The target is RNA polymerase subunit sigma-24 from Longimonas, a sigma factor, the kind of protein that directs bacterial RNA polymerase to promoters. Its site is largely helical, a hydrophobic surface bordered by arginines.

Target sequence: MDASTPPDDGSVSPSNDPFEELFRQVYPDLRSYGRRLTTRTAVVEDAIQEVFMALWRSDTAVGDLTHPRSYLLSALRRQILGHLQTERKLHTRHDDHAKETPAFIGTYEDLIVAHERRSEQHTKVKAALSTLSERRHEALYLRFRHGLTHQEVADVMDIAHQTARNYVSEALLHIRQHIKAVDAS

Starting minibinder, 64 residues: MSKIEEIRELLKNGNEEEAKALLFKGLKEAIDEYFDSKDSSPEERKEASEELDQYMNLFLTIFQ

Backbone model:
Amino acid sequence: MDASTPPDDGSVSPSNDPFEELFRQVYPDLRSYGRRLTTRTAVVEDAIQEVFMALWRSDTAVGDLTHPRSYLLSALRRQILGHLQTERKLHTRHDDHAKETPAFIGTYEDLIVAHERRSEQHTKVKAALSTLSERRHEALYLRFRHGLTHQEVADVMDIAHQTARNYVSEALLHIRQHIKAVDAS
Amino acid sequence: MSKIEEIRELLKNGNEEEAKALLFKGLKEAIDEYFDSKDSSPEERKEASEELDQYMNLFLTIFQ
């Protein structure tokens, strides 16, 4: 059953495995980040497929990518947001104001329900993360879970470099303040 | 062993409350040092940033 030949991903490089290796290394990051842009798993998987197909078609050698993870995350973000915008237009001919930008899913409860439920500290920390603005939470996530530089965060989120730096700094100060409050309990 | 490794070991051993207490203390200190190091040498800023990276990554892994 386990096919050693990888025919299903469109990344079939007969003897050149850098593309397949990149896919394997980055796919979990793309899926994780995409799932925080939308809860609709099919949209995420389709966008990942489109991103890798576009890279494959671009003639860009994988070894020439200076920052392959941020490049792919940026492309993924554009694919998902573009899809959600297009879908919104089709569904909201008469109601299109409040839902123009998909929210970054700041609370992880629906994804990791059974991880922790016991400590007051845990609950306070999760609440603090949920009170970060969506953009600041996204910047924090990209910076620290995906290890991106501030410039890479800016590129992924399509914002100015200084804005990315500010979002990360503000998120850190927010976290510090709430950790301090928990410690005082 | 590094403080991050100590925290991971406590988590593996089921000492979750102690692990979280060490994580919060270390993270708060790492955030403070990150901001306090802005006028420090490039080496000190790099060290502060790397330590913050480790603590924040673990924090987000656990709590997001």
């Amino acid at each position: 059953m386990d096919a050693s030949t990888p025919p299903d991903d469109g990344s079939v490089s007969p003897s050149n495995d850098p593309f397949e290796e990149l896919f394997r290394q980055v796919y979990p990051d793309l899926r994780s980040y995409g799932r925080r842009l939308t809860t609709r798993t099919a949209v995420v998987e389709d966008a990942i497929q489109e991103v890798f197909m576009a890279l494959w078609r671009s003639d860009t050698a994988v070894g020439d990518l200076t920052h392959p993870r941020s490049y792919l995350l940026s492309a993924l973000r554009r694919q998902i947001l573009g899809h959600l915008q297009t879908e919104r237009k089709l569904h909201t001919r008469h109601d299109d104001h409040a839902k123009e930008t998909p929210a970054f899913i700041g609370t992880y409860e629906d994804l990791i329900v059974a991880h922790e439920r016991r400590s007051e500290q845990h609950t306070k920390v999760k609440a603090a993360l949920s009170t970060l603005s969506e953009r600041r939470h996204e910047a924090l996530y990209l910076r620290f879970r995906h290890g991106l530089t501030h410039q890479e965060v800016a590129d992924v989120m399509d914002i100015a470099h200084q804005t990315a730096r500010n979002y990360v700094s503000e998120a850190l100060l927010h976290i510090r303040q709430h950790i301090k409050a928990v410690d005082a309990s | 062993m590094s403080k991050i490794e100590e925290i991971r070991e406590l988590l593996k051993n089921g000492n979750e409350e102690e692990a979280k207490a060490l994580l919060f203390k270390g993270l708060k200190e790492a955030i403070d040092e990150y901001f306090d190091s802005k006028d420090s040498s490039p080496e000190e800023r790099k060290e502060a940033s790397e330590e913050l990276d480790q603590y924040m990554n673990l924090f987000l892994t656990i709590f997001q």

The binder lays helices 2 and 3 against target residues such as Leu140, Phe144 and Leu172. Residues numbered above 64 always belong to the target, and every substitution is in the binder. However plausible, all structures and binding effects here are computed, not measured. Each step starts from the reference, the best design so far, and only improvements carry forward.

Q: In the computational model, does Ile31Met in helix 2 tighten or loosen the complex?

A: Neither; predicted binding is about the same. Methionine keeps isoleucine's contacts with target Leu172 and Arg176 and adds Ile175. The position seems to accept a flexible hydrophobic replacement without profiting from it.

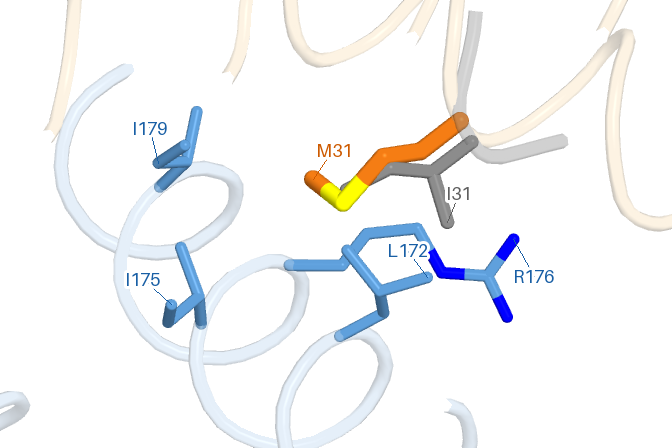
Ile31Met, with the old side chain gray, the new one orange, and target Leu172, Ile175, Arg176 and Ile179 blue. These views use one predicted model apiece and draw its polar contacts as dashes; the text follows the consensus of the predictions, so the two can differ.

Q: Is the Met56Phe variant, altered in helix 3, predicted to bind worse than the reference?

A: Yes, far worse. The ring retains methionine's contacts with target Leu140 and Phe144 and reaches Leu172 and Ile175, but binder Ile31 loses Leu172 and binder Phe59 loses Ile175. A rigid ring may be crowding out its own neighbours.

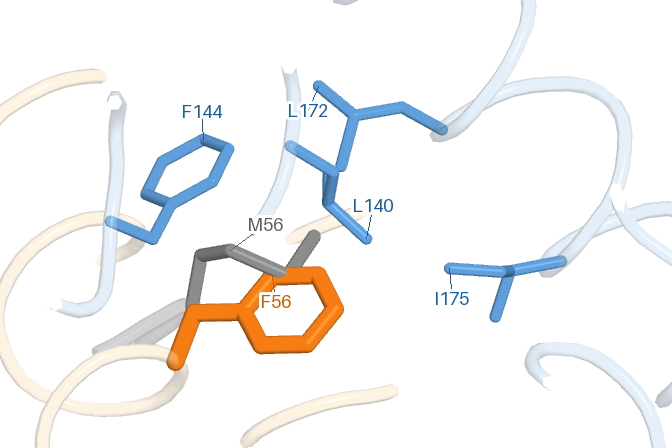
Met56Phe beside target Leu140, Phe144, Leu172 and Ile175.

Q: If we swap in Gln64Ala at the C-terminus, does the binder hold on any differently?

A: Not really, by prediction. Glutamine rests against target Tyr141, whereas alanine makes a backbone hydrogen bond to target Arg36, apparently an even trade.

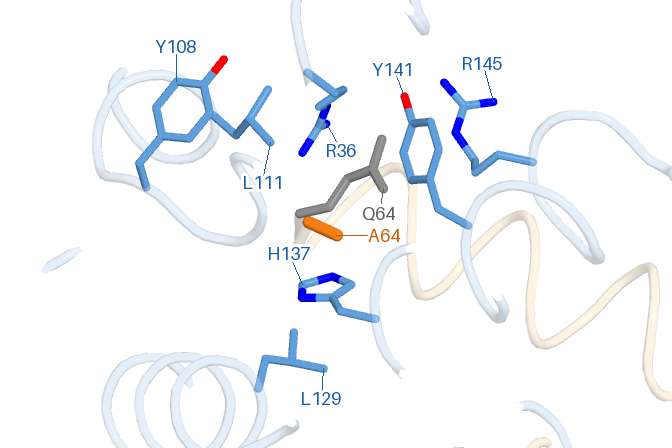
Gln64Ala near target Arg36, His137 and Tyr141.

Q: Do Phe24Met in helix 2 and Met56Phe together tighten or loosen the modelled complex?

A: They loosen it greatly, and no reliable pose emerges. In the reference, binder Phe24 lies against target Gln121, Ile179 and Val182. Since Met56Phe is very damaging alone, we cannot tell what Phe24Met contributes.

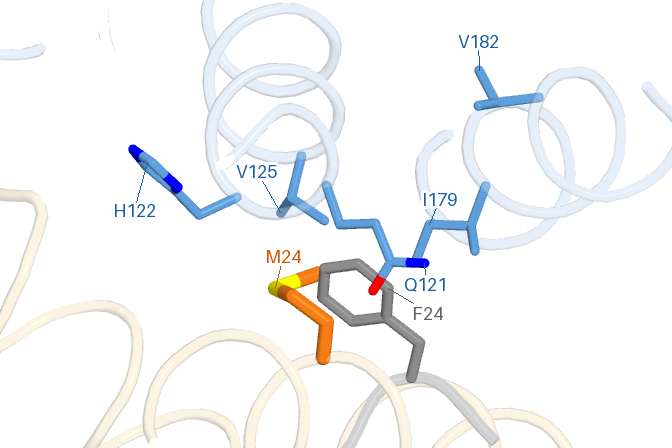
Phe24Met with target Gln121, His122, Val125, Ile179 and Val182.

Q: Is Leu52Tyr, in helix 3, expected to bind worse than the reference?

A: Yes, much worse. Leucine sits against target Phe144 and Leu172. The variant cannot be placed with confidence, so we can only infer that tyrosine is too bulky, or its hydroxyl too polar, for this spot.

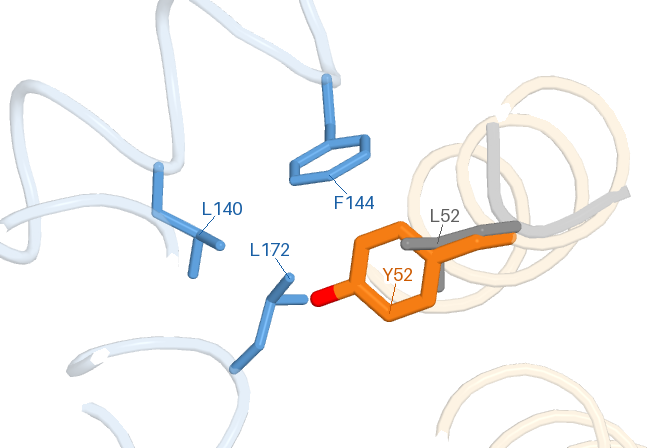
Leu52Tyr laid onto the reference pose, with target Leu140, Phe144 and Leu172.

Q: With Ile31Gln and Phe35Ser in helix 2, does the binder hold on any differently?

A: Yes, it loses much of its predicted hold. The original pair covers target Ser169, Leu172, Leu173 and Arg176; the variant has no dependable pose. Polar replacements probably strip away hydrophobic packing, though neither can be blamed separately.

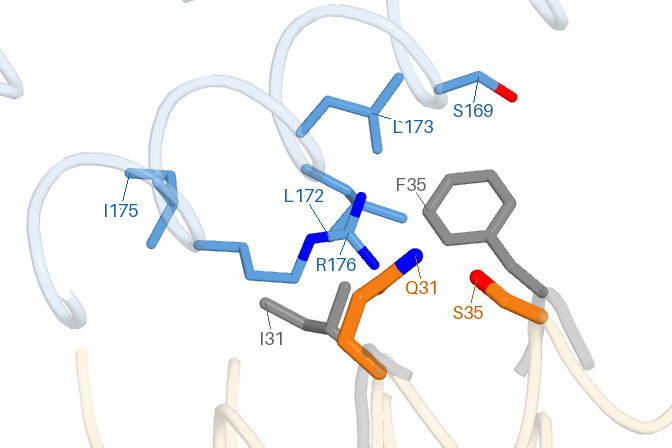
Ile31Gln and Phe35Ser overlaid on the reference pose, near target Ser169, Leu172, Leu173 and Arg176.

Q: In the model, does Leu60Arg in helix 3 tighten or loosen the complex?

A: It loosens it severely, leaving the pose uncertain. Leucine nestles against target Leu140 and Arg145. Arginine would bring a positive charge into greasy surroundings beside another positive charge, a likely reason for the loss.

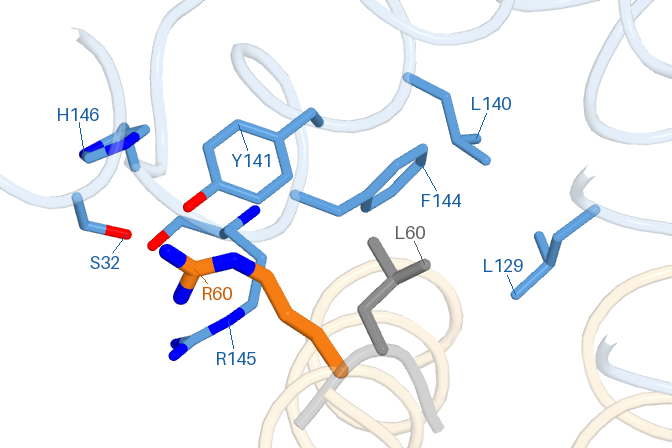
Leu60Arg laid onto the reference pose, among target Leu140, Tyr141, Phe144 and Arg145.

Q: Is Phe63Tyr, near the end of helix 3, predicted to bind worse than the reference?

A: No, it is about equivalent. The ring stays against target His122 and Val125 and also meets Lys126. Hydrogen bonds appear from binder Thr61 to target Arg145 and from the binder's terminal backbone to target Arg36, yet added contacts need not mean a better design.

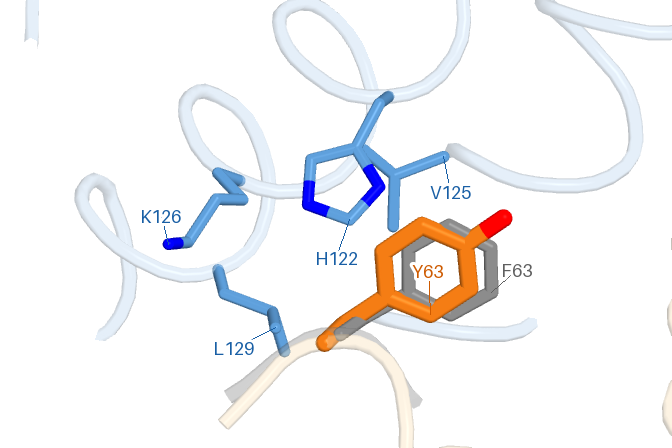
Phe63Tyr beside target His122, Val125, Lys126 and Leu129.

Q: If we swap in Ser49Thr in helix 3 and Gln64Ser, does the binder hold on any differently?

A: Yes, it is predicted to hold on better, and this variant becomes the reference. Binder position 49 only grazes target Arg143, before and after. Binder Ser64 gives up glutamine's packing against Tyr141 but hydrogen-bonds to target His137 and the backbone of Gly106, while its own backbone bonds to target Arg36. Binder Thr61 also bonds to Arg145. The small hydroxyl side chain plausibly suits this polar corner, although neither substitution is tested alone.

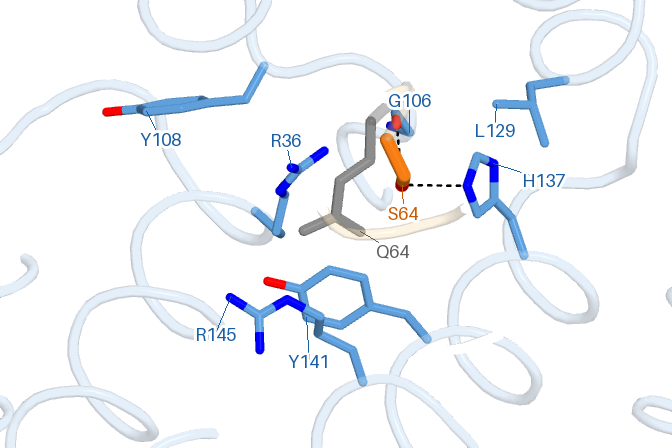
Gln64Ser with target Arg36, Gly106, His137 and Tyr141.

Q: Do Asp53Glu and Phe63Val, both in helix 3, tighten or loosen the modelled complex?

A: They loosen it. Glutamate preserves the salt bridge to target Arg143 and adds packing there and on Phe144. Valine reaches Leu129 but abandons His122 and Val125, and binder Phe59 loses Ile175. Removing the ring is a plausible cause, but the two effects are not separated.

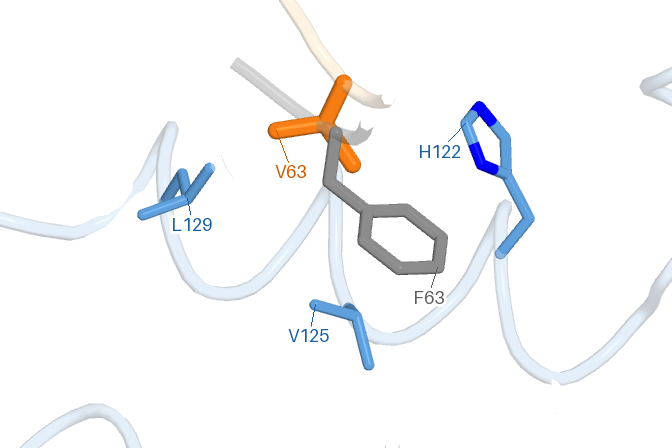
Phe63Val near target His122, Val125 and Leu129.

Q: Is the variant with Phe24Asn and Ile31Tyr expected to bind worse than the reference?

A: Yes, far worse, with no trustworthy pose. In the reference, binder Phe24 touches target Gln121 and Val125, and binder Ile31 touches Leu172 and Arg176. Asparagine removes hydrophobic surface while tyrosine adds bulk; either or both could unseat helix 2.

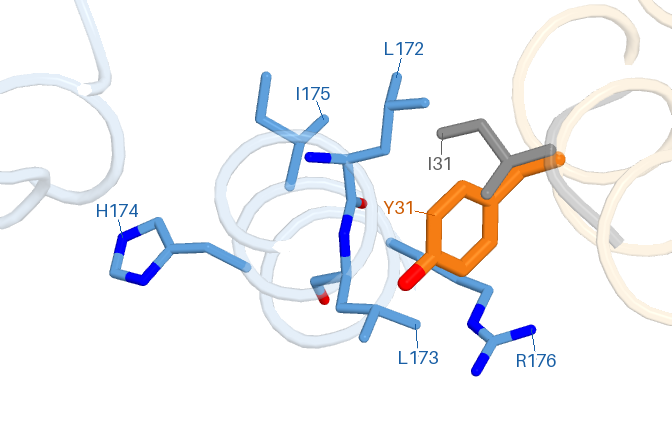
Ile31Tyr superimposed on the reference pose, with target Leu172, Ile175 and Arg176.

Q: With Lys28Leu in helix 2 and Asp53Ser, does the binder hold on any differently?

A: Not really; the computed hold is much as before. Salt bridges to target Asp183 and Arg143 disappear. In exchange, leucine lies along Arg176, Ile179 and Lys180, and serine touches Phe144. New packing may offset the lost charge pairs, or those pairs may contribute little.

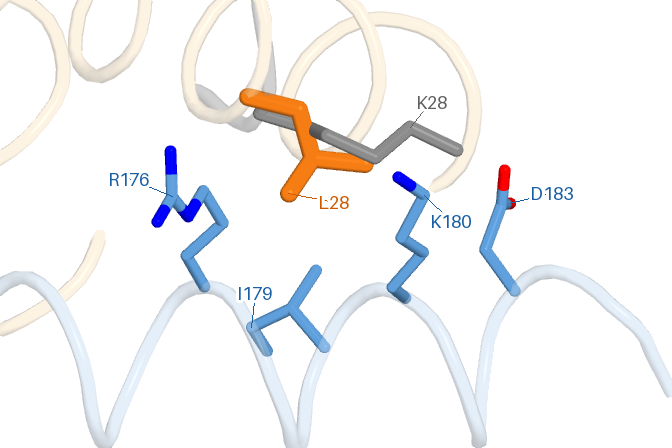
Lys28Leu beside target Arg176, Ile179, Lys180 and Asp183.

Q: In the model, do Asp53Ser and Met56Leu tighten or loosen the complex?

A: They loosen it. Serine trades the Arg143 salt bridge for a hydrogen bond to the backbone of target Phe144. Leucine keeps Leu140 and Phe144 but misses Ile175, which methionine reaches in this reference, and binder Leu60 loses Leu140. Suspicion falls on the branched leucine, since Asp53Ser is tolerated in the previous step, although Lys28Leu might mask a cost there.

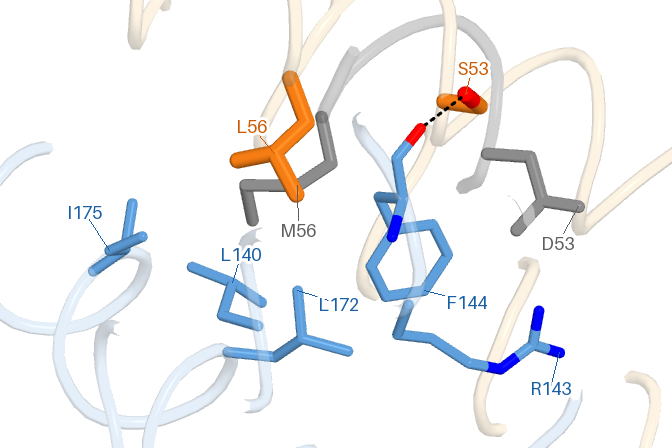
Met56Leu and Asp53Ser with target Leu140, Arg143, Phe144 and Ile175.

Q: Is the Leu60Phe variant predicted to bind worse than the reference?

A: No, it is better, and it becomes the new reference. Phenylalanine keeps target Leu140 and Arg145 and adds Tyr108, Tyr141 and Phe144. The pose shifts: binder Phe24, Ile31 and Phe35 gain His122, Ile175 and Arg176 respectively, while some other helix 2 contacts lapse. An aromatic-lined pocket appears better filled by a ring than by leucine, and its hydrophobic character would also explain why arginine fares badly.

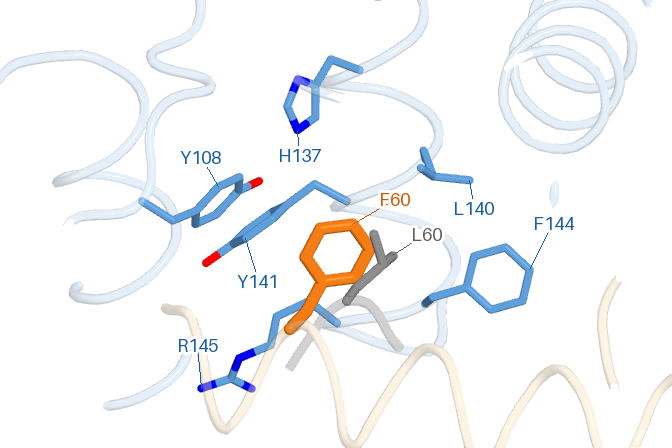
Leu60Phe among target Tyr108, Leu140, Tyr141, Phe144 and Arg145.

Q: If we swap in Phe24Met and, in helix 3, Glu47Ala, does the binder hold on any differently?

A: Yes, its predicted hold weakens. Methionine keeps target Gln121 and Val125 but exchanges His122 for Ile179. Binder position 47 has no steady target contact in either form. The missing ring may matter, though an indirect effect of Glu47Ala remains possible.

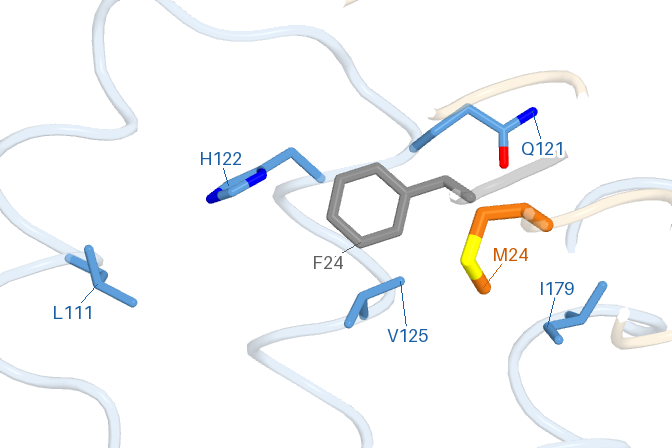
Phe24Met near target Gln121, His122, Val125 and Ile179.

Q: Does Asn57Leu in helix 3 tighten or loosen the modelled complex?

A: It loosens it. Asparagine hydrogen-bonds to the backbone of target Phe144 and Arg145. Leucine's side chain cannot, and merely leans on Arg145 as the pose shifts and helix 2 rearranges its contacts. The amide probably helps hold the binder in register.

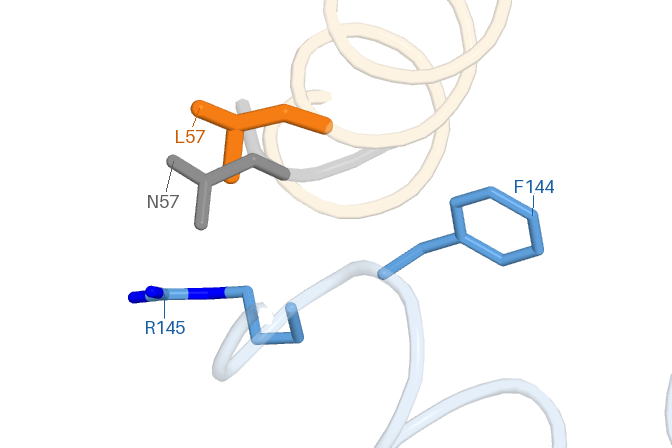
Asn57Leu beside target Phe144 and Arg145.

Q: Is the variant with Ile7Val in helix 1 and Ile62Val in helix 3 expected to bind worse than the reference?

A: Yes, far worse. Binder position 7 makes no lasting target contact, position 62 loses only a glancing touch on target Asp110, and binder Phe63 also loses Asp110. These contacts do not explain so large a drop; poorer packing within the binder is one possibility.

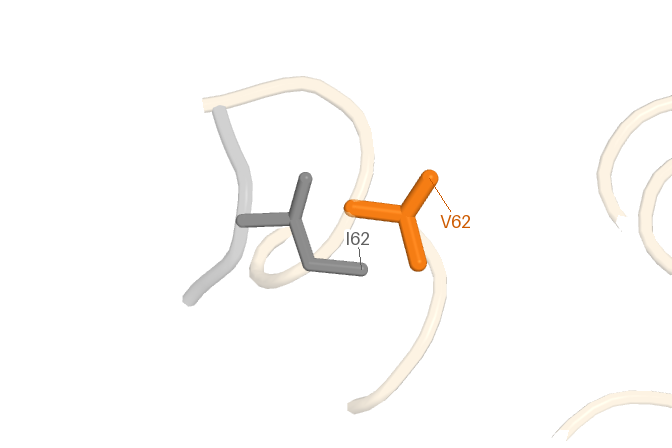
Ile62Val, with no target residue near enough to be drawn.

Q: If we swap in Asp53Lys, does the binder hold on any differently?

A: Yes, it is predicted to lose hold badly. Packing against target Phe144 survives, but the salt bridge to Arg143 becomes a meeting of positive charges. The pose shifts, and binder Phe35 and Asp36 lose their contacts with Arg176. Because serine can be tolerated here, at least alongside Lys28Leu, repulsion seems a better explanation than the missing bridge alone.

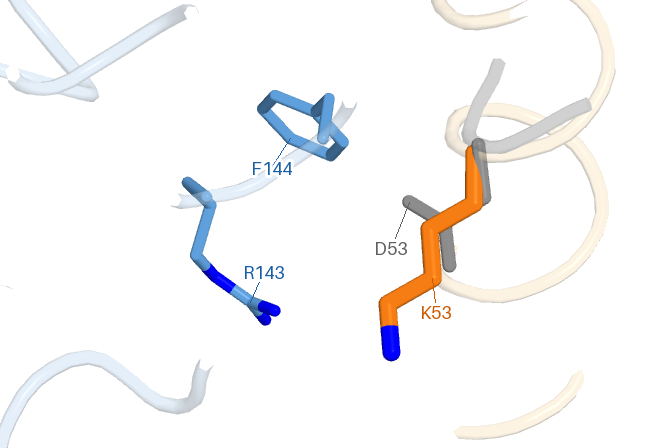
Asp53Lys beside target Arg143 and Phe144.

The best design overall carries Ser49Thr, Leu60Phe and Gln64Ser, and is predicted to bind better than the start, with a confidently modelled interface.

Final sequence: MSKIEEIRELLKNGNEEEAKALLFKGLKEAIDEYFDSKDSSPEERKEATEELDQYMNLFFTIFS

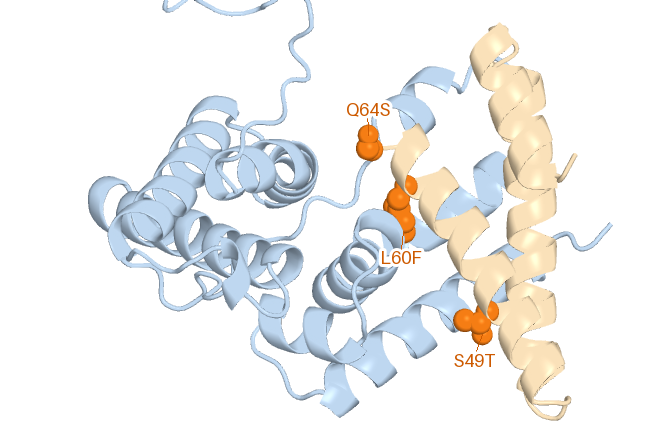
The whole final complex, with the target pale blue, the binder pale orange and the side chains that differ from the start as orange spheres.

So what does this target want from a binder? The predictions favor a closely fitted hydrophobic centre on helix 3: binder Leu52 and flexible Met56 against target Phe144 and Leu172, and aromatic Phe60 among target Tyr108, Tyr141 and Phe144. Around it, they favor keeping the binder's rings at 24, 35 and 63 and a medium-sized hydrophobic residue at 31, though much of that evidence comes from paired substitutions.

Among the binder's polar residues, they favor Asn57 for bonding to the target backbone, aspartate at 53 opposite target Arg143, although that bridge appears negotiable, and a small hydrogen-bonding serine at 64, tested only with Thr49. They argue against positive charge at 53 or 60, aromatic bulk at 52 or 56, making 31 and 35 polar together, and trimming Ile7 and Ile62 together, even though that pair scarcely meets the target.